The antibody Fv in this note covers a mixed surface on its target, a DUF2835 family protein from Shewanellaceae (the sequence may be one domain of it). One part is an apolar and aromatic helix face, another is a second helix rich in arginine and tyrosine, and loops border both. Every structure and every outcome below was computed, none was measured, and whether any of these designs really binds is unknown.

Target sequence: MEFTFSISVSAKQYLAFYQGAATHVDVIDDTGRHLQINARYFRSFVTVSGIQGRFKLTLDSNGSFIELNRL
Starting design, VH and VL: VH: EVQLQQSGTVLARPGASVKMSCEASGYVSPDDEMHWVKQRPGQGLEWIGAIELVNGLTSYIQKFKGKAKLTAVTSTTSVYMELSSLTNEDSAVYYCTLEAMYDGSFYWGQGTLVTVSA VL: EIVLTQSPVTLSVTPGDSVSLSCRASRDIVYFLHWFQQTSHESPRLLIKYATTRASGIPSRFSGSGSGTDFTLSINSVETEDFGMYFCQQSKTDVYTFGGGTKLEIK

Residues are numbered sequentially along each chain, not by an antibody scheme. In the starting model, VL lay over the first helix, where Tyr31 and Tyr50 met target Ala11, Leu15 and Tyr18. Phe32 and Tyr96 of VL reached target Arg43, and Phe32 also touched Tyr14 and Val46. VH sat mainly on the second helix, with Glu33 against Arg40 and Glu52 against Tyr41, while its third loop approached Gly20. Each step below was built on the best design so far, called the baseline.

Step 1: VH Tyr102Pro

The mutation fell in CDR-H3. Tyr102 of VH had shared a backbone-to-backbone hydrogen bond with target Gly20. In silico, the variant performed about as well as the baseline, which was kept. Pro102 lost that bond but rested against Gly20 and Thr23. VL Phe32 gained contact with target Tyr18, while VH Met101 lost Arg40. The new packing may have offset the missing hydrogen bond.

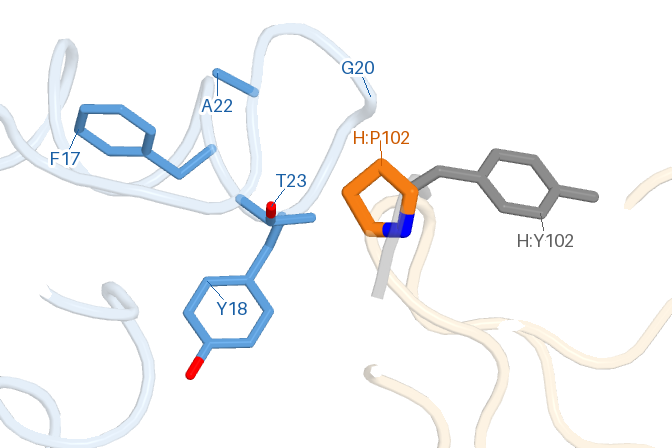
Close-up of VH Tyr102Pro near target Tyr18, Gly20 and Thr23, with the old side chain gray, the new one orange and target residues blue. Here and below, any dashes link polar atoms that lie close in one sampled model; some don't hold up in repeat predictions, and the text doesn't count them.

Step 2: VH Asp31Lys + VH Tyr102His + VL Thr93Ile

Asp31, in CDR-H1, had made light contact with target Thr23, His24, Asn38 and Arg40. Tyr102 again had its backbone bond to Gly20, and Thr93, in CDR-L3, only grazed Arg43. Predicted affinity was essentially unchanged, and the baseline stayed in place. Lys31 formed a hydrogen bond to His24, whereas His102 and Ile93 made only slight contacts. VL Tyr96 gained a hydrogen bond to Arg40, but VH Glu33 no longer packed there. These gains and losses may have balanced, though the three mutations cannot be separated.

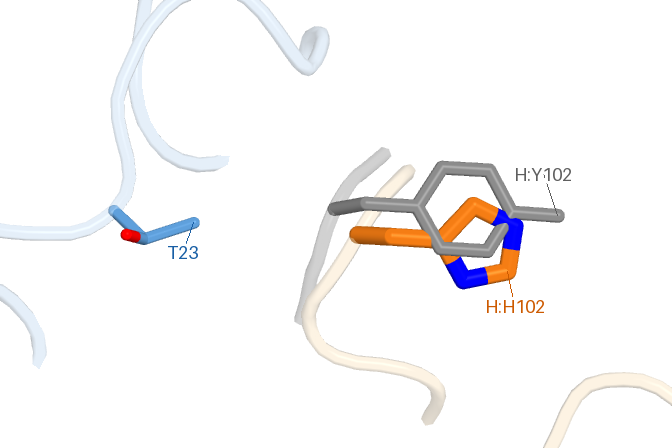
Close-up of VH Tyr102His with target Thr23.

Step 3: VL Phe32Tyr

Phe32, in CDR-L1, had been wedged among target Tyr14, Arg43 and Val46. The mutation added a single hydroxyl group to its ring. The variant underperformed the baseline by a wide margin in silico and was not carried forward. Its modelled complex was too uncertain for new contacts to be read. One possible reason is that the added polar group was poorly accommodated in a largely apolar contact.

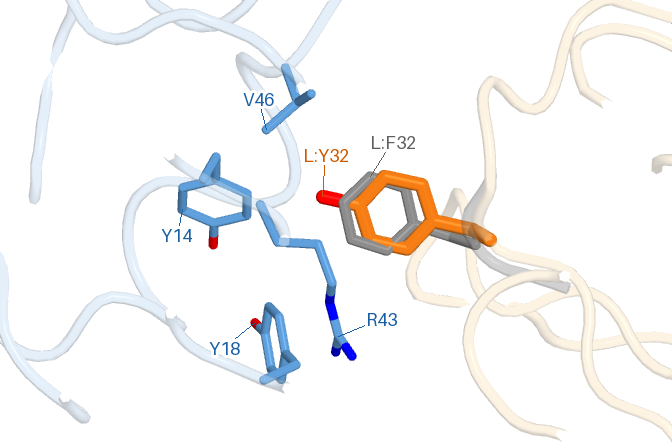
Close-up of VL Phe32Tyr with target Tyr14, Tyr18, Arg43 and Val46.

Step 4: VH Glu33Tyr

Glu33, in CDR-H1, had both packed on target Arg40 and formed a salt bridge with it. Replacing it with tyrosine left predicted affinity level with the baseline, which remained unchanged. Tyr33 still lay against Arg40 and made a hydrogen bond to it. Aromatic packing and a polar hydroxyl probably made up for the lost negative charge.

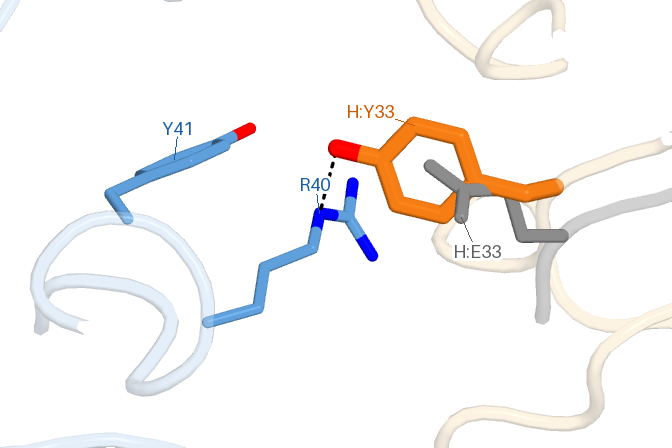
Close-up of VH Glu33Tyr with target Arg40 and Tyr41.

Step 5: VH Glu99Asp + VH Gly104Val + VL Thr53Ser

Two mutations lay in CDR-H3, where Glu99 had lightly touched target Arg43 and Gly104 had lightly touched Tyr18. The third was in CDR-L2, where Thr53 had a hydrogen bond to Gln19. Together they lowered predicted affinity, and none was kept. Asp99 had no lasting contact with the target, Val104 packed on Gln19, and Ser53 preserved the hydrogen bond. VH Met101 gained Thr23 and VL Phe32 gained Tyr18, but the backbone bond from VH Tyr102 to Gly20 disappeared. These mixed changes do not clearly explain the drop, nor do they show which mutation caused it.

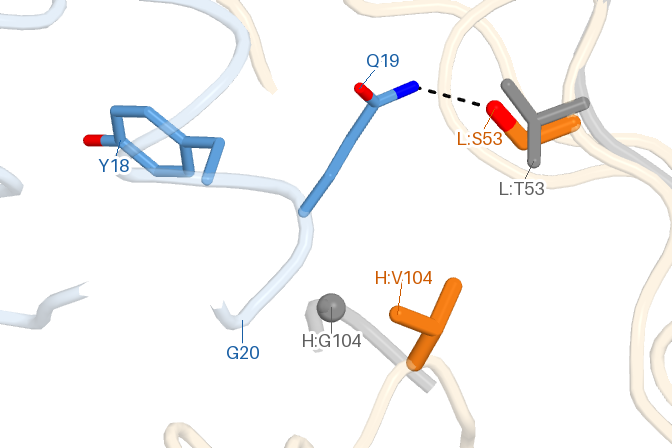
Close-up of VH Gly104Val and VL Thr53Ser with target Tyr18, Gln19 and Gly20.

Step 6: VL Asp94Tyr

Asp94, in CDR-L3, had made slight contact with target Arg43. The tyrosine variant matched the baseline in silico without displacing it. Tyr94 formed a hydrogen bond to Arg43, VH Glu99 gained a salt bridge with the same arginine, and VL Thr93 settled against Ser44. The extra contacts brought no predicted advantage, perhaps because the mutation also removed a negative charge near Arg43.

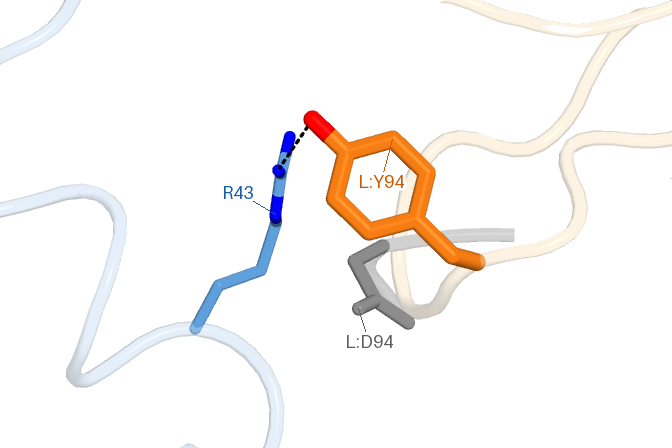
Close-up of VL Asp94Tyr with target Arg43.

Step 7: VL Tyr31Trp

Tyr31, in CDR-L1, had packed on target Ala11 and Leu15 while its side chain hydrogen-bonded to the backbone of both. With tryptophan, predicted affinity was about the same, so the baseline did not change. Trp31 gave up the hydrogen bonds, stayed against Ala11 and Leu15, and added Val46. The larger aromatic surface may have compensated for the lost polar contacts.

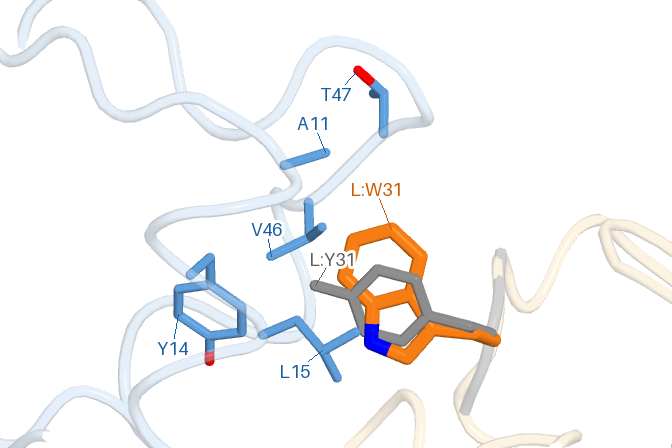
Close-up of VL Tyr31Trp with target Ala11, Tyr14, Leu15, Val46 and Thr47.

Step 8: VL Tyr50Val

Tyr50, in CDR-L2, had lain against target Leu15 and Tyr18. The valine variant outperformed the baseline in silico, and Val50 was carried forward. It touched the same two residues. Elsewhere, VH Met101 gained Thr23 and Asn38, and VL Phe32 gained Tyr18, while VH lost the salt bridge between Glu33 and Arg40 and the backbone bond between Tyr102 and Gly20. A compact apolar side chain apparently sufficed at this spot, but the contacts alone do not settle why the prediction improved.

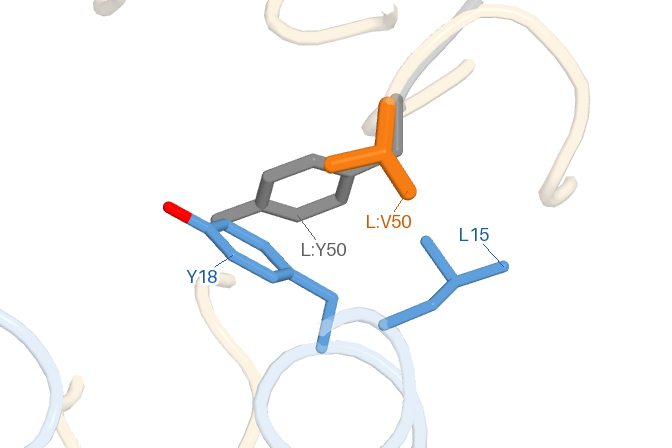
Close-up of VL Tyr50Val with target Leu15 and Tyr18.

Step 9: VL Val30Tyr + VL Tyr31Leu + VL Tyr96Glu

In the updated baseline, Val30 rested on target Thr47, Tyr31 packed on and hydrogen-bonded to Ala11 and Leu15, and Tyr96 both packed on and hydrogen-bonded to Arg43. The first two positions lie in CDR-L1, the third in CDR-L3. Predicted affinity was higher with the trio, and all three mutations joined the baseline. Tyr30 now spread over Ala11, Leu15, Val46, Thr47 and Val48, Leu31 kept only Leu15, and Glu96 formed a salt bridge with Arg43. VH Glu33 recovered its salt bridge with Arg40, VH Glu99 gained one with Arg43, and VL Lys92 packed on Ser44, while Val50 lost Leu15. Broader aromatic contact and an acid facing an arginine are plausible contributors, but no single mutation can be credited.

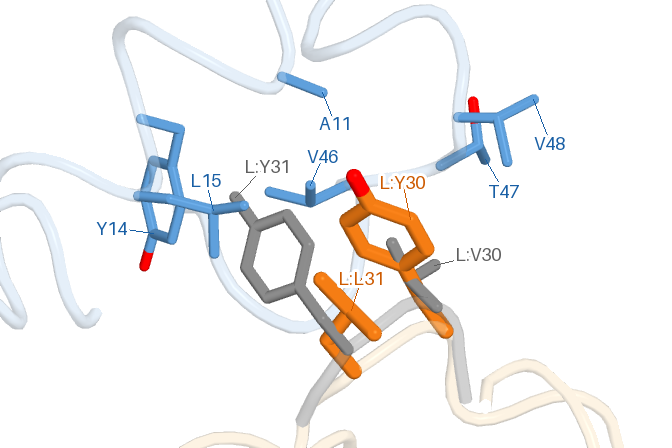
Close-up of VL Val30Tyr and VL Tyr31Leu with target Ala11, Tyr14, Leu15, Val46, Thr47 and Val48.

Step 10: VH Glu33Tyr + VH Asp103Leu + VL Lys92Asp

Glu33 had its packing and salt bridge on target Arg40. Asp103, in CDR-H3, lightly touched Phe17, Tyr18 and Gly20. Lys92, in CDR-L3, packed on Ser44, and its side chain hydrogen-bonded to the backbone of Val46. This combination fell far below the baseline in silico and was set aside. No reliable arrangement emerged from the model, so the new contacts are unknown. Asp92 would have reversed the charge of a lysine in use at the interface, a possible factor that was not tested alone.

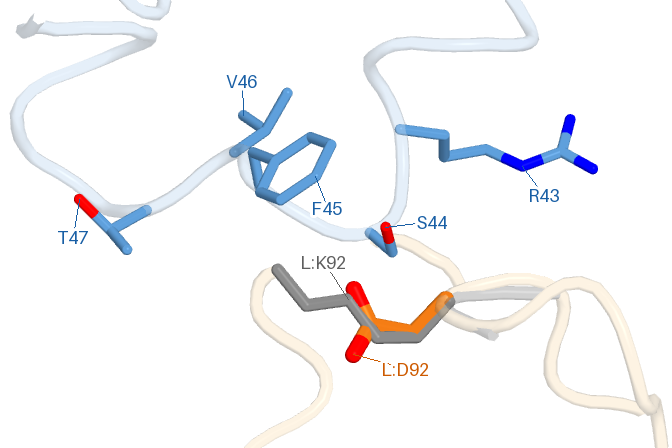
Close-up of VL Lys92Asp, laid onto the earlier design's pose, with target Arg43, Ser44, Phe45, Val46 and Thr47.

Step 11: VH Glu33Gln + VH Tyr102His + VL Phe32Tyr

Glu33 was still paired with target Arg40, and Tyr102 made light contact with Phe17, Gly20 and Thr23. Phe32 packed on Tyr14, Tyr18, Arg43 and Val46. Predicted affinity was much lower with the three mutations, and the baseline was retained. The modelled complex was again too unsettled to show what replaced these contacts. Phe32Tyr had been followed by a similarly large drop on its own, so it may have contributed here, but the shares of the other two remain unresolved.

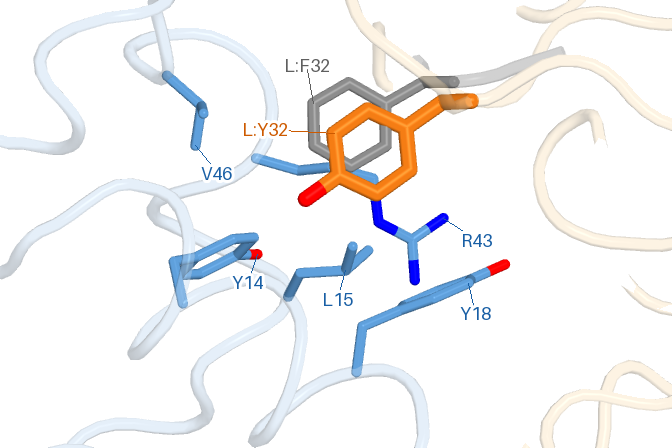
Close-up of VL Phe32Tyr with target Tyr14, Leu15, Tyr18, Arg43 and Val46.

Step 12: VH Asp32Glu + VH Tyr102Leu + VL Val50Ser

Asp32, in CDR-H1, had brushed target Arg40, and Tyr102 had lightly touched Phe17, Gly20 and Thr23. Val50 packed on Tyr18. The triple variant greatly underperformed the baseline in silico, and none of it was kept. Glu32 still only brushed Arg40, Leu102 packed on Thr23, and Ser50 was left with slight contact to Tyr18 and Gln19. VH Met101 exchanged Thr23 for Tyr18, VL Lys92 gained Arg43, and VL Lys49 lost a hydrogen bond to the backbone of Tyr18. The weaker apolar contact from serine may have contributed, although the three effects were not isolated.

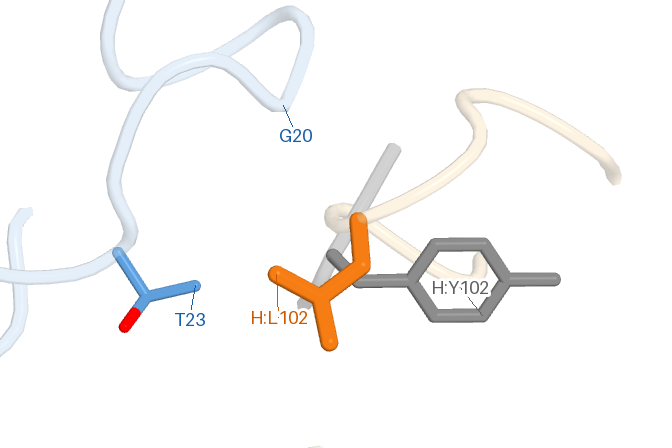
Close-up of VH Tyr102Leu with target Gly20 and Thr23.

Step 13: VL Ser91Phe

Ser91, in CDR-L3, had contributed a hydrogen bond from its backbone to target Arg43. Phenylalanine raised predicted affinity above the baseline, and Phe91 was carried forward. The backbone bond survived, and the new ring packed on both Tyr18 and Arg43. Some neighboring contacts were lost: VH Glu99 with Arg43, and VL Phe32 and Lys49 with Tyr18. The added aromatic surface probably outweighed them.

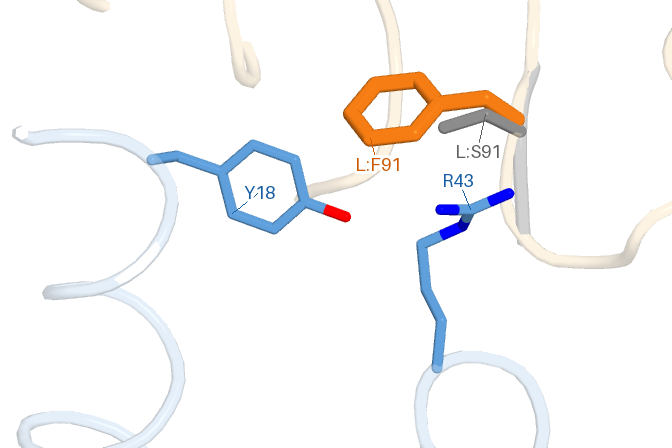
Close-up of VL Ser91Phe with target Tyr18 and Arg43.

Step 14: VH Glu52Leu

Glu52, in CDR-H2, had packed on target Arg40 and Tyr41, formed a salt bridge with Arg40 and hydrogen-bonded to Tyr41. Its replacement by leucine brought a large fall in predicted affinity, and the baseline stood. Leu52 still lay against Arg40 but lost everything else. The likely reason is that an apolar side chain could replace neither the charge pairing nor the hydrogen bond.

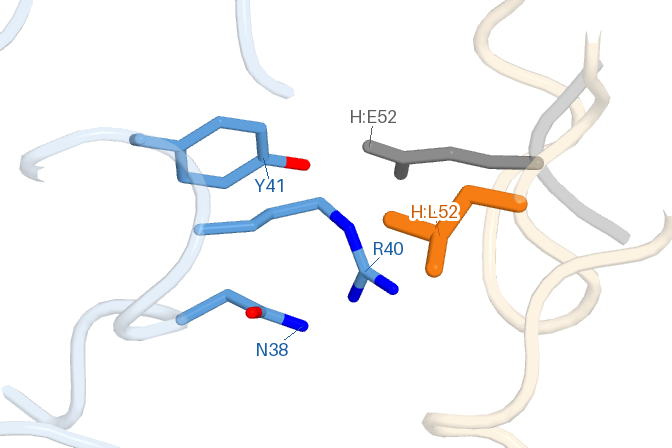
Close-up of VH Glu52Leu with target Asn38, Arg40 and Tyr41.

Step 15: VL Leu31Trp

Leu31, introduced in step 9, had packed on target Leu15. The tryptophan variant underperformed the baseline in silico and was left out. Trp31 reached Ala11, Leu15 and Val46, but its neighbor Tyr30 lost those same three residues. Val50 gained Leu15, Thr53 gained a hydrogen bond to Gln19, and the Lys92 side chain gained one to the backbone of Ser44. The bulky ring seems to have competed with Tyr30 for the same surface rather than adding to it.

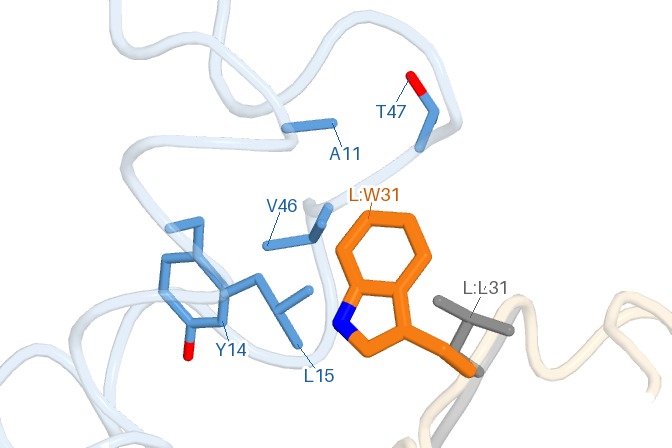
Close-up of VL Leu31Trp with target Ala11, Tyr14, Leu15, Val46 and Thr47.

Step 16: VL Phe32Leu

Phe32 occupied the same CDR-L1 position as before, against target Tyr14, Arg43 and Val46. Leucine gave a predicted affinity on a par with the baseline, which was not replaced. Leu32 held on to Arg43 and Val46 but lost Tyr14, and VL Phe91 no longer packed on Arg43. Staying apolar may have been enough to preserve the prediction despite the smaller contact.

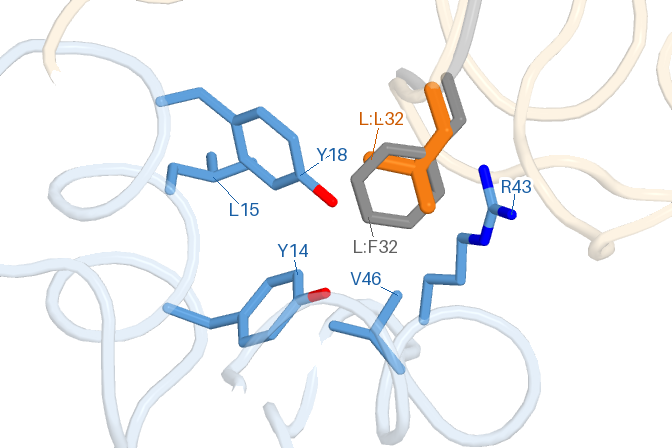
Close-up of VL Phe32Leu with target Tyr14, Leu15, Tyr18, Arg43 and Val46.

Step 17: VL Phe91Gln

Phe91, introduced in step 13, had packed on target Tyr18 and Arg43 and had a backbone hydrogen bond to Arg43. With glutamine, predicted affinity was lower, and the mutation was dropped. Gln91 kept both contacts with Arg43 but lost Tyr18. VL Phe32 gained Tyr18, while the salt bridge between VL Glu96 and Arg43 was lost. A polar, non-aromatic side chain was probably a poorer partner for Tyr18.

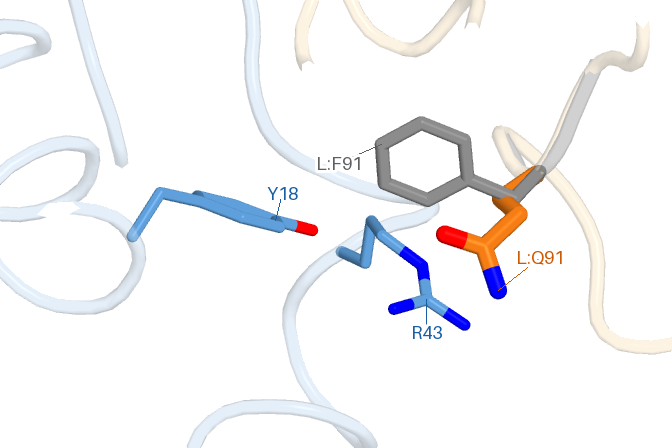
Close-up of VL Phe91Gln with target Tyr18 and Arg43.

Step 18: VH Tyr102Gln

By this point Tyr102 made only light contact with target Gly20 and Thr23. The glutamine variant was neither clearly above nor clearly below the baseline in silico, so Tyr102 stayed. Gln102 retained a faint contact with Gly20 alone. The small effect is consistent with a side chain that had little contact to lose.

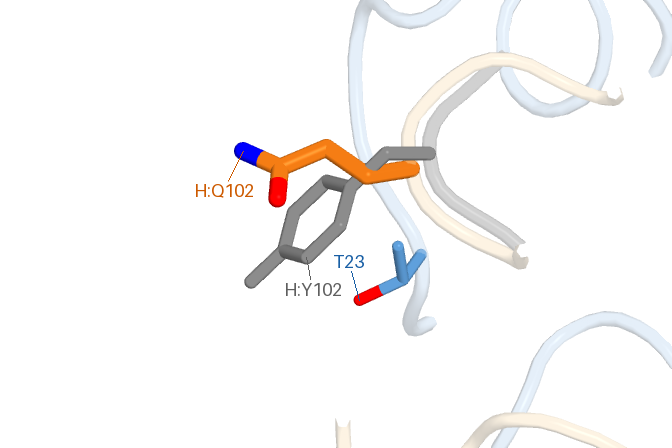
Close-up of VH Tyr102Gln with target Thr23.

Final design

The best design was the one reached at step 13. It differed from the start by five VL mutations, Val30Tyr + Tyr31Leu + Tyr50Val + Ser91Phe + Tyr96Glu, with VH unchanged. Its predicted affinity was far higher than that of the starting design, and its modelled interface was confident.

Final design, VH and VL: VH: EVQLQQSGTVLARPGASVKMSCEASGYVSPDDEMHWVKQRPGQGLEWIGAIELVNGLTSYIQKFKGKAKLTAVTSTTSVYMELSSLTNEDSAVYYCTLEAMYDGSFYWGQGTLVTVSA VL: EIVLTQSPVTLSVTPGDSVSLSCRASRDIYLFLHWFQQTSHESPRLLIKVATTRASGIPSRFSGSGSGTDFTLSINSVETEDFGMYFCQQFKTDVETFGGGTKLEIK

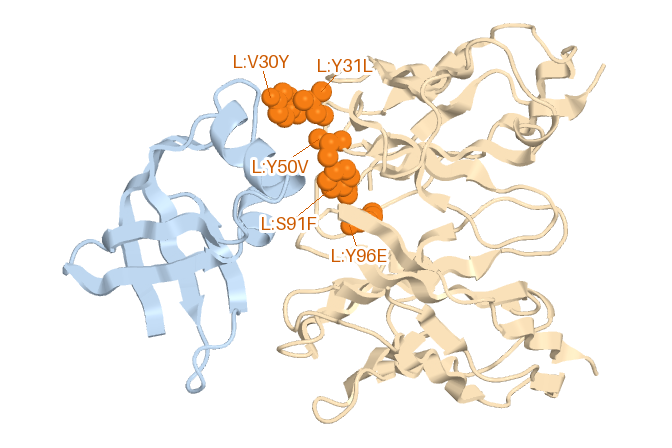
The whole final complex, with the target pale blue, the binder pale orange and the side chains that differ from the start shown as orange spheres.

What this target wants from a binder

On the first helix and the loop around Val46, the predictions favored apolar and aromatic VL side chains. Position 32 needed to remain apolar: phenylalanine and leucine performed alike, whereas tyrosine was followed by a large loss both alone and in combination. Position 91 favored phenylalanine, which packed on Tyr18 and Arg43, over serine or glutamine. At position 50, valine was preferred to tyrosine, and serine appeared only within a poor combination.

Positions 30 and 31 are best considered together. Tyrosine at 30 beside leucine at 31 covered Ala11, Leu15 and the Val46 loop, and tryptophan at 31 disturbed that pairing. Tryptophan had been neutral earlier, when valine was at 30, so its cost appeared to depend on its neighbor.

Around the arginines, the predictions favored acids that were well placed. Glu52 of VH, facing Arg40 and Tyr41, had the clearest support, since leucine there was strongly unfavorable. Glu96 of VL paired with Arg43 in the final model, but it arrived with two other mutations, so its own value is uncertain. At VH position 33, tyrosine could stand in for glutamate in the starting design; later failures there came only in combinations. Lys92 of VL made useful-looking contacts with Ser44 and Val46, yet its replacement was never tested alone.

VH position 102 was tolerant, as proline and glutamine each changed little on their own, so it offers less leverage. Overall, the predictions advise against adding polarity at VL 32, removing the acid at VH 52, or crowding the Tyr30 site with a bulky neighbor.